The starting design was a 77-residue helical minibinder, modelled against a largely helical face of an HPt domain-containing protein from Bacteroidota.

Starting design: SMAKKIAKIFYRKIARILIEVAGEEKAAEAIAKLKAKAEEVIAELSEDDDDIAEGVEKIKELLAVYNELDKELKAAQ

Target: MDYKYINTEYLDSVSGGDNEIFIEIVTLFREQVAEFHNEMLSLFTRMDYYNLGLLAHKAKSSVAIMGMNDLAVMLKTFELQAREGNEIEKYESYISRFRNDTEEALKELDDLISNIKKKG

A model of the two together, with the target as the first chain:
């Protein structure tokens, strides 16, 4: 009933109330966050913190457009710290939270899609 | 950018609806107007943080174009 990570009213506004558009947006989001997470791990492992910051900036844009404002705030912090190579000990927790929050959001989005497809 | 991809999703859906409601011949001018607006919106979109709210507003301009076209097509029936 109550979603923790997504805002259904906001997402309805973004999709224009069109269920097919909404489903396509969710498919796109799923692909994007998987790519972001894999690249975050790769850049972190290579200690390429500057590019990790640039990646966090892109991830922030994607989650913000989906209405995940708290996660976007964390990704802004991650971006600014990583571009300067500061607070490196926090990066693993930022990456882990990104994965966890987006996985939970996708479960909520899938539940919402399931309700759209309900046979009645 | 995700915003640009969302704008393309809207364009394709709206174009399909216009064809389904009015047929290809009658929808052609409306689709041309929609395409021009979609290209304008996509060109203005950015991946920067400060542009996300503006990006969403630009995508909603496509919704406004759709609503006007839908009203025009229904009134012609």
């Amino acid at each position: 009933m109550d979603y923790k990570y997504i805002n259904t009213e906001y997402l309805d506004s973004v999709s224009g109330g069109d269920n097919e558009i909404f489903i396509e947006i969710v498919t796109l989001f799923r692909e994007q966050v998987a790519e972001f997470h894999n690249e975050m791990l790769s850049l972190f492992t290579r200690m390429d913190y500057y590019n990790l910051g640039l990646l966090a900036h892109k991830a922030k844009s994607s989650v913000a457009i989906m209405g995940m404002n708290d996660l976007a705030v964390m990704l802004k912090t991650f971006e600014l710290q990583a571009r300067e190579g500061n607070e490196i000990e926090k990066y693993e927790s930022y990456i882990s939270r990104f994965r966890n929050d987006t996985e939970e959001a996708l479960k909520e989005l899938d539940d919402l899609i399931s309700n759209i497809k309900k046979k009645g | 950018s995700m915003a640009k991809k969302i704008a393309k999703i809207f364009y394709r859906k709206i174009a399909r609806i216009l064809i389904e409601v009015a047929g290809e011949e009658k929808a052609a001018e409306a689709i041309a107007k929609l395409k021009a607006k979609a290209e304008e919106v996509i060109a203005e979109l950015s991946e920067d943080d400060d542009d996300i709210a503006e990006g969403v507003e630009k995508i909603k301009e496509l919704l406004a174009v759709y609503n006007e076209l839908d009203k025009e097509l229904k009134a012609a029936q």

All structures and binding effects described here were computed, not measured. On binder helix 1, Met2, Ile6, Ile9 and Phe10 covered a hydrophobic patch that included target Ile21, Ile25, Leu28, Phe29 and Ile65. Further along, binder Lys13 formed salt bridges with target Asp18 and Glu20, and binder Arg16 also paired with that glutamate. A binder loop met target Lys60 and Ser61, while helix 3 added contacts with target Ser13, Gly16, Ser61, Ala64 and Ile65.

The first step, K60E, reversed the charge of a lysine on binder helix 3 that hydrogen-bonded to target Ser13. The calculation strongly disfavored it, and the starting sequence remained the working design. The variant could not be placed reliably. Glutamate cannot donate a hydrogen bond as lysine does, which may have contributed.

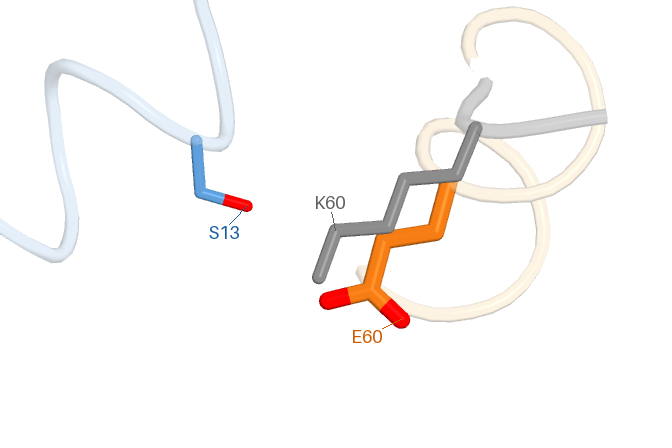
K60E near target Ser13, with the old side chain in gray, the new one in orange and target residues in blue. Each close-up shows one of several predicted models, with close polar atoms joined by dashes; the text goes by what most predictions agree on, which may be fewer bonds.

I9W put tryptophan in place of binder Ile9, which rested against target Ile21, Glu24 and Ile25. This variant was predicted to bind far more weakly and was dropped. No dependable model of the complex emerged, but the indole ring was plausibly too bulky to sit against the target helix.

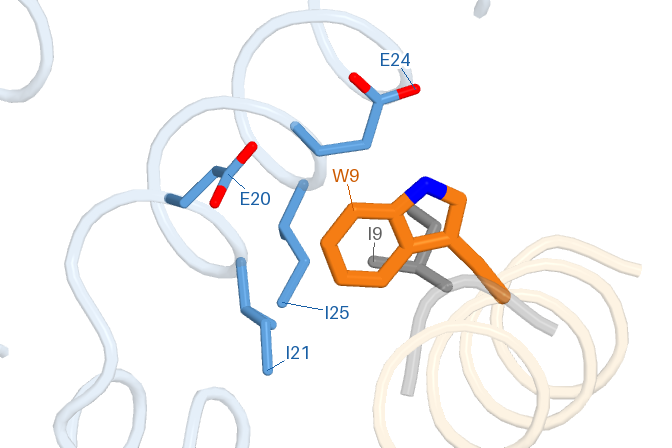
I9W with target Glu20, Ile21, Glu24 and Ile25.

R16V exchanged binder Arg16, a salt-bridge partner of target Glu20, for valine. The change was expected to hurt and was not kept. Its binding geometry was uncertain, although a short, uncharged side chain would presumably forfeit the attraction to the glutamate.

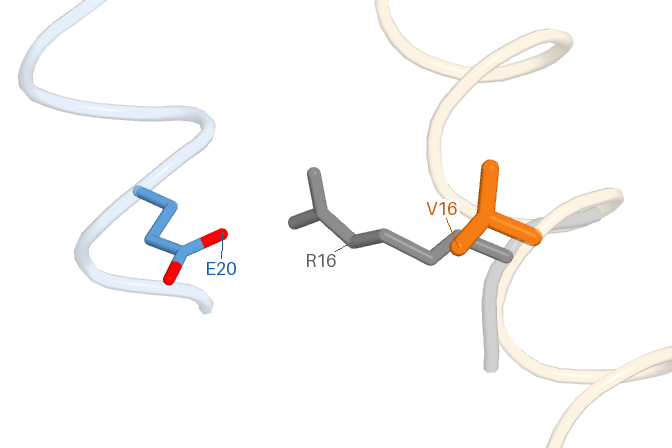
R16V beside target Glu20.

In the binder loop, D48H replaced an aspartate that only grazed target His57. It was predicted to impair binding, so the aspartate stayed. The variant's placement was unresolved, and so slight an original contact did not explain the loss.

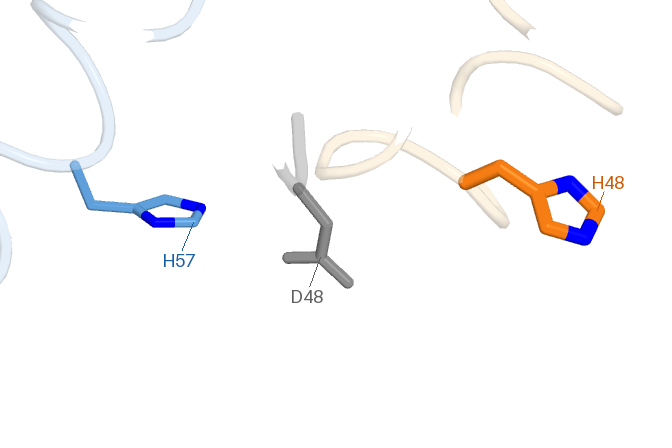
D48H near target His57, with the variant laid onto the earlier design's pose.

I17D placed an acid on binder helix 1, where Ile17 had made no consistent contact with the target. The calculation favored it, and the variant became the working design. The new aspartate lay close to target Asp18, a pairing of like charges that did not account for the gain. An effect within the binder, such as removal of an exposed hydrophobic group, was one possibility.

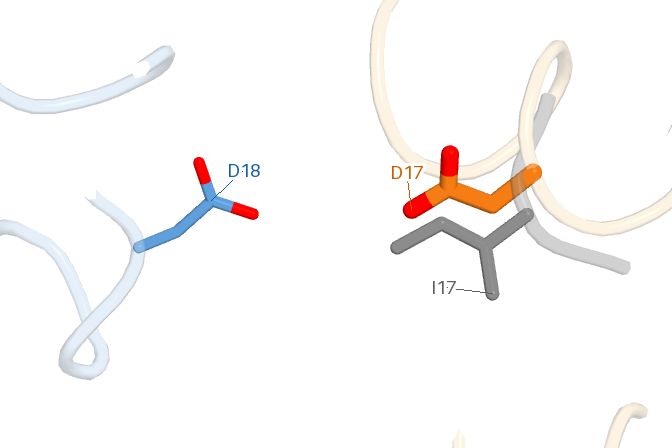
I17D beside target Asp18.

The next step, I9H, set an imidazole where binder Ile9 met target Ile21, Glu24 and Ile25. It was predicted to be very harmful and was discarded. No trustworthy contacts could be assigned, but a flat, polar ring probably matched the two target isoleucines poorly.

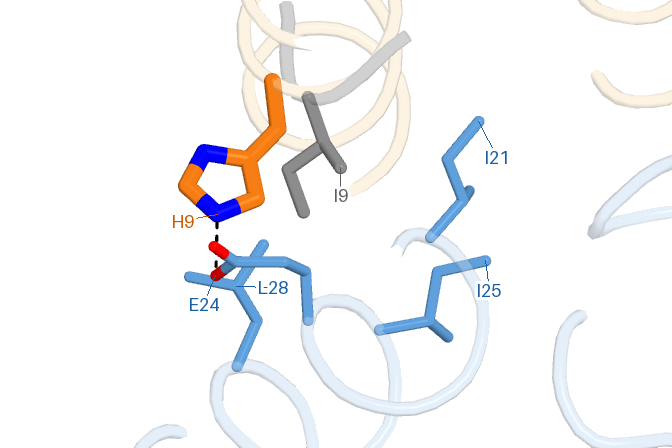
I9H with target Ile21, Glu24, Ile25 and Leu28.

Binder Phe10 lay against target Val14, Ser15 and Ile21 in the working design, and F10N turned it into asparagine. Predicted binding was much weaker, and phenylalanine was retained. The complex was too uncertain to interpret, though a small amide seemed unlikely to replace the ring's broad nonpolar surface.

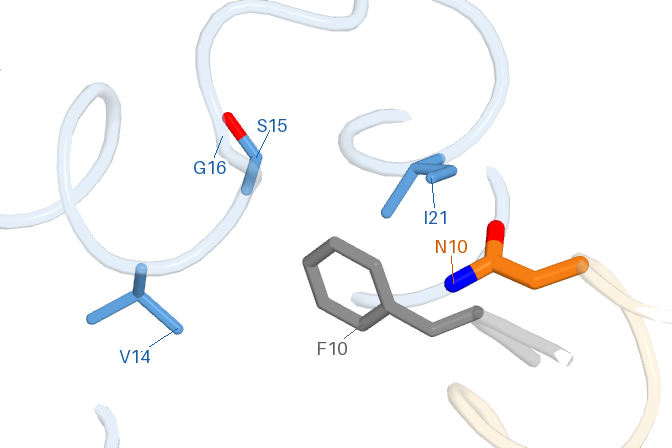
F10N laid onto the earlier design's pose, with target Val14, Ser15, Gly16 and Ile21.

F10H substituted histidine for the same phenylalanine, next to target Val14, Ser15 and Ile21. The calculation disfavored it, less severely than asparagine, and it was set aside. Binder His10 still touched target Ser15 and Ile21 and hydrogen-bonded to the backbone of Val14. Elsewhere, binder Ile52 and Val56 reached target Tyr10, and Val56 also met target Val14, while binder Met2, Ile52 and Lys60 lost their respective contacts with target Met66, Ala64 and Ser13. The smaller, more polar ring apparently filled the role of phenylalanine only in part.

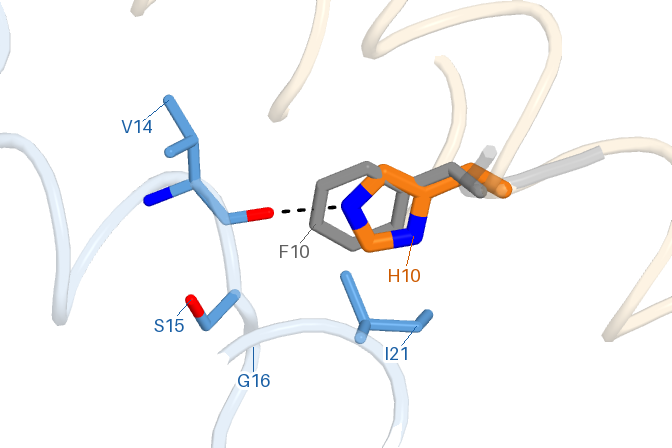
F10H with target Val14, Ser15, Gly16 and Ile21.

K13L introduced leucine at binder Lys13, which lay along target Asp18, Glu20 and Ile21 and formed a salt bridge with the aspartate. The change was expected to hurt greatly and was rejected. The model gave no reliable arrangement, but a wholly nonpolar side chain was probably ill suited to a site flanked by acids.

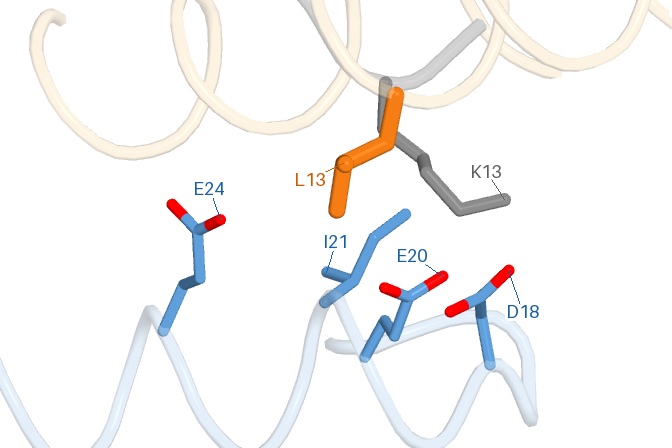
K13L with target Asp18, Glu20, Ile21 and Glu24.

With I9R, arginine took the place of binder Ile9 against target Ile21, Glu24 and Ile25. It was predicted to impair binding severely, leaving the working design as it was. Although a glutamate was nearby, no credible complex resulted. Together with tryptophan and histidine, this suggested a need for a compact aliphatic side chain.

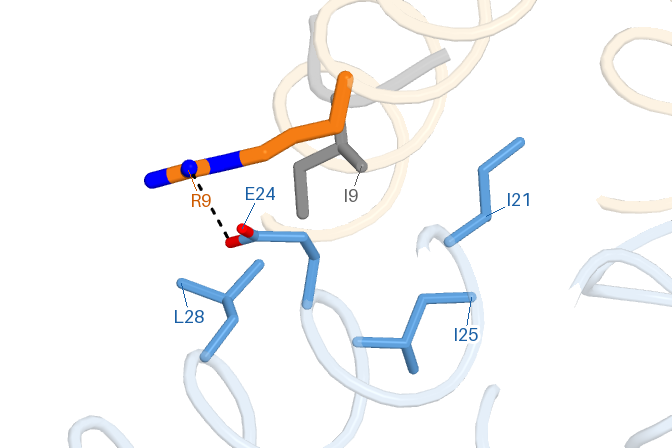
I9R with target Ile21, Glu24, Ile25 and Leu28.

I14K converted binder Ile14, which had no persistent target contact, to lysine. The variant was predicted to bind more tightly, and the change was carried forward alongside I17D. Binder Lys14 formed a salt bridge with target Asp18. The gain likely came from bringing another positive charge to this loop aspartate, which binder Lys13 already engaged.

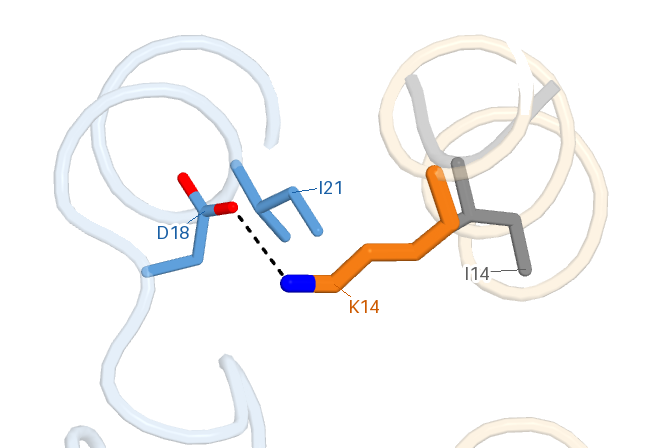
I14K with target Asp18 and Ile21.

K13H put histidine at binder Lys13, still paired with target Asp18 and touching Glu20 and Ile21. The change was predicted to be harmless but offered no clear gain, so lysine remained. Histidine gave up the aspartate, kept the other two contacts and hydrogen-bonded to target Glu24. Set beside the leucine result, this implied that a polar interaction with the acids mattered more than one particular salt bridge.

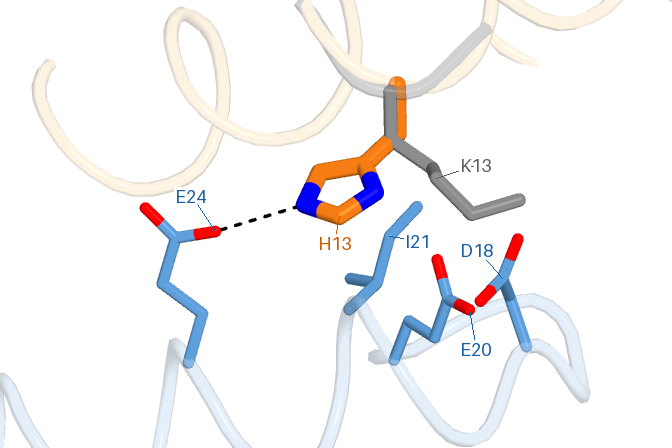
K13H with target Asp18, Glu20, Ile21 and Glu24.

F10Y added a hydroxyl to binder Phe10, whose ring then touched target Val14, Ser15, Gly16 and Ile21. Computed binding was about the same, and the change was not adopted. Tyrosine kept most of that packing and hydrogen-bonded to the backbone of target Val14 and Gly16, while binder Ile52 gained contact with target Ser61. The six-membered ring appeared to be the important feature, with the new bonds perhaps only repaying the cost of removing water from the hydroxyl.

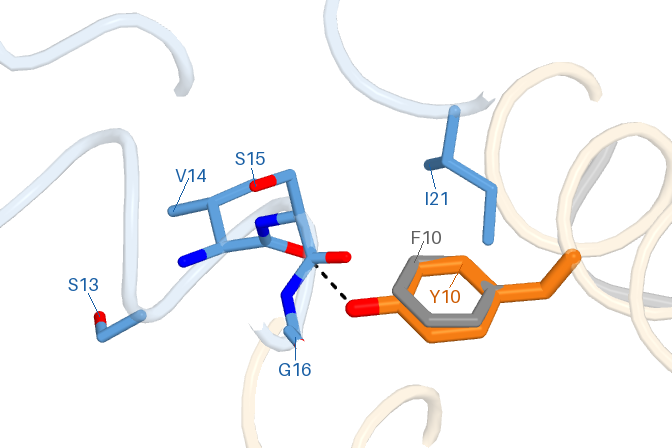
F10Y with target Ser13, Val14, Ser15, Gly16 and Ile21.

Near the binder's N terminus, A3L enlarged an alanine that just brushed target Ile65. It was predicted to improve binding and joined I14K and I17D in the working design. Leucine settled against that isoleucine, although binder Phe10 lost contact with target Val14. Fuller burial of the hydrophobic patch was the probable benefit.

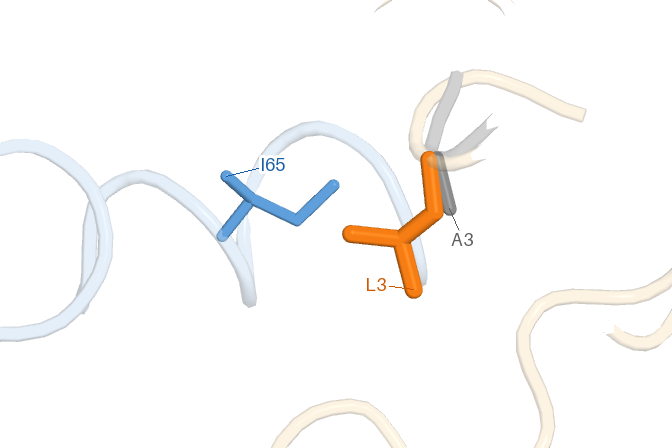
A3L beside target Ile65.

L3F then exchanged this leucine, resting on target Ile65, for phenylalanine. The calculation showed no clear preference, and leucine was kept. The ring met the same target residue, suggesting that leucine already supplied the useful reach.

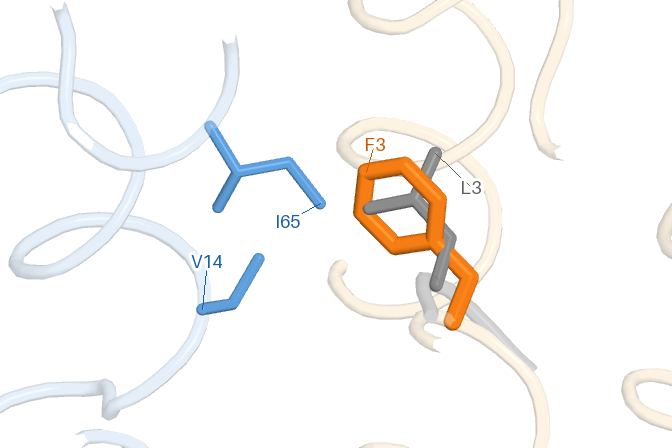
L3F with target Val14 and Ile65.

On binder helix 3, A53E replaced an alanine in contact with target Tyr10. It was expected neither to help nor to hurt, and alanine stayed. Glutamate preserved the contact and added a hydrogen bond to the tyrosine, possibly one worth little in competition with water.

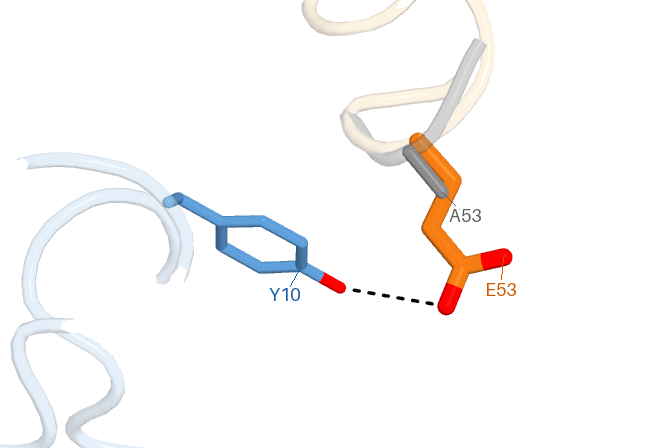
A53E beside target Tyr10.

The best design overall carried A3L, I14K and I17D. It was predicted to bind far more tightly than the starting design, and its interface was modelled with confidence.

Final design: SMLKKIAKIFYRKKARDLIEVAGEEKAAEAIAKLKAKAEEVIAELSEDDDDIAEGVEKIKELLAVYNELDKELKAAQ

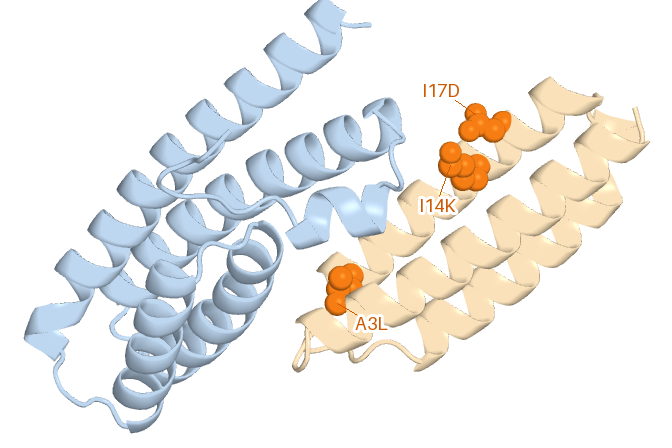
The final complex, with the target in pale blue, the binder in pale orange and side chains that differ from the start as orange spheres.

The predictions favored a binder helix that covered the target's hydrophobic patch and presented basic or hydrogen-bonding groups to its acidic edge. Over the patch, they preferred isoleucine at binder position 9, phenylalanine or tyrosine at 10, and leucine or phenylalanine at 3 to reach target Ile65. Binder Met2, Ile6, Ile52 and Val56 extended this nonpolar surface but were never varied. Toward the target's acids, the calculation favored lysine or histidine at binder position 13, lysine at 14 and arginine at 16. It also preferred aspartate to isoleucine at 17, for reasons the contacts left open.

The changes to avoid, by the same predictions, were bulky or polar residues at binder position 9, smaller polar ones at 10, aliphatic ones at 13 or 16, histidine at 48 and glutamate at 60. Additional hydrogen bonds alone brought no computed gain.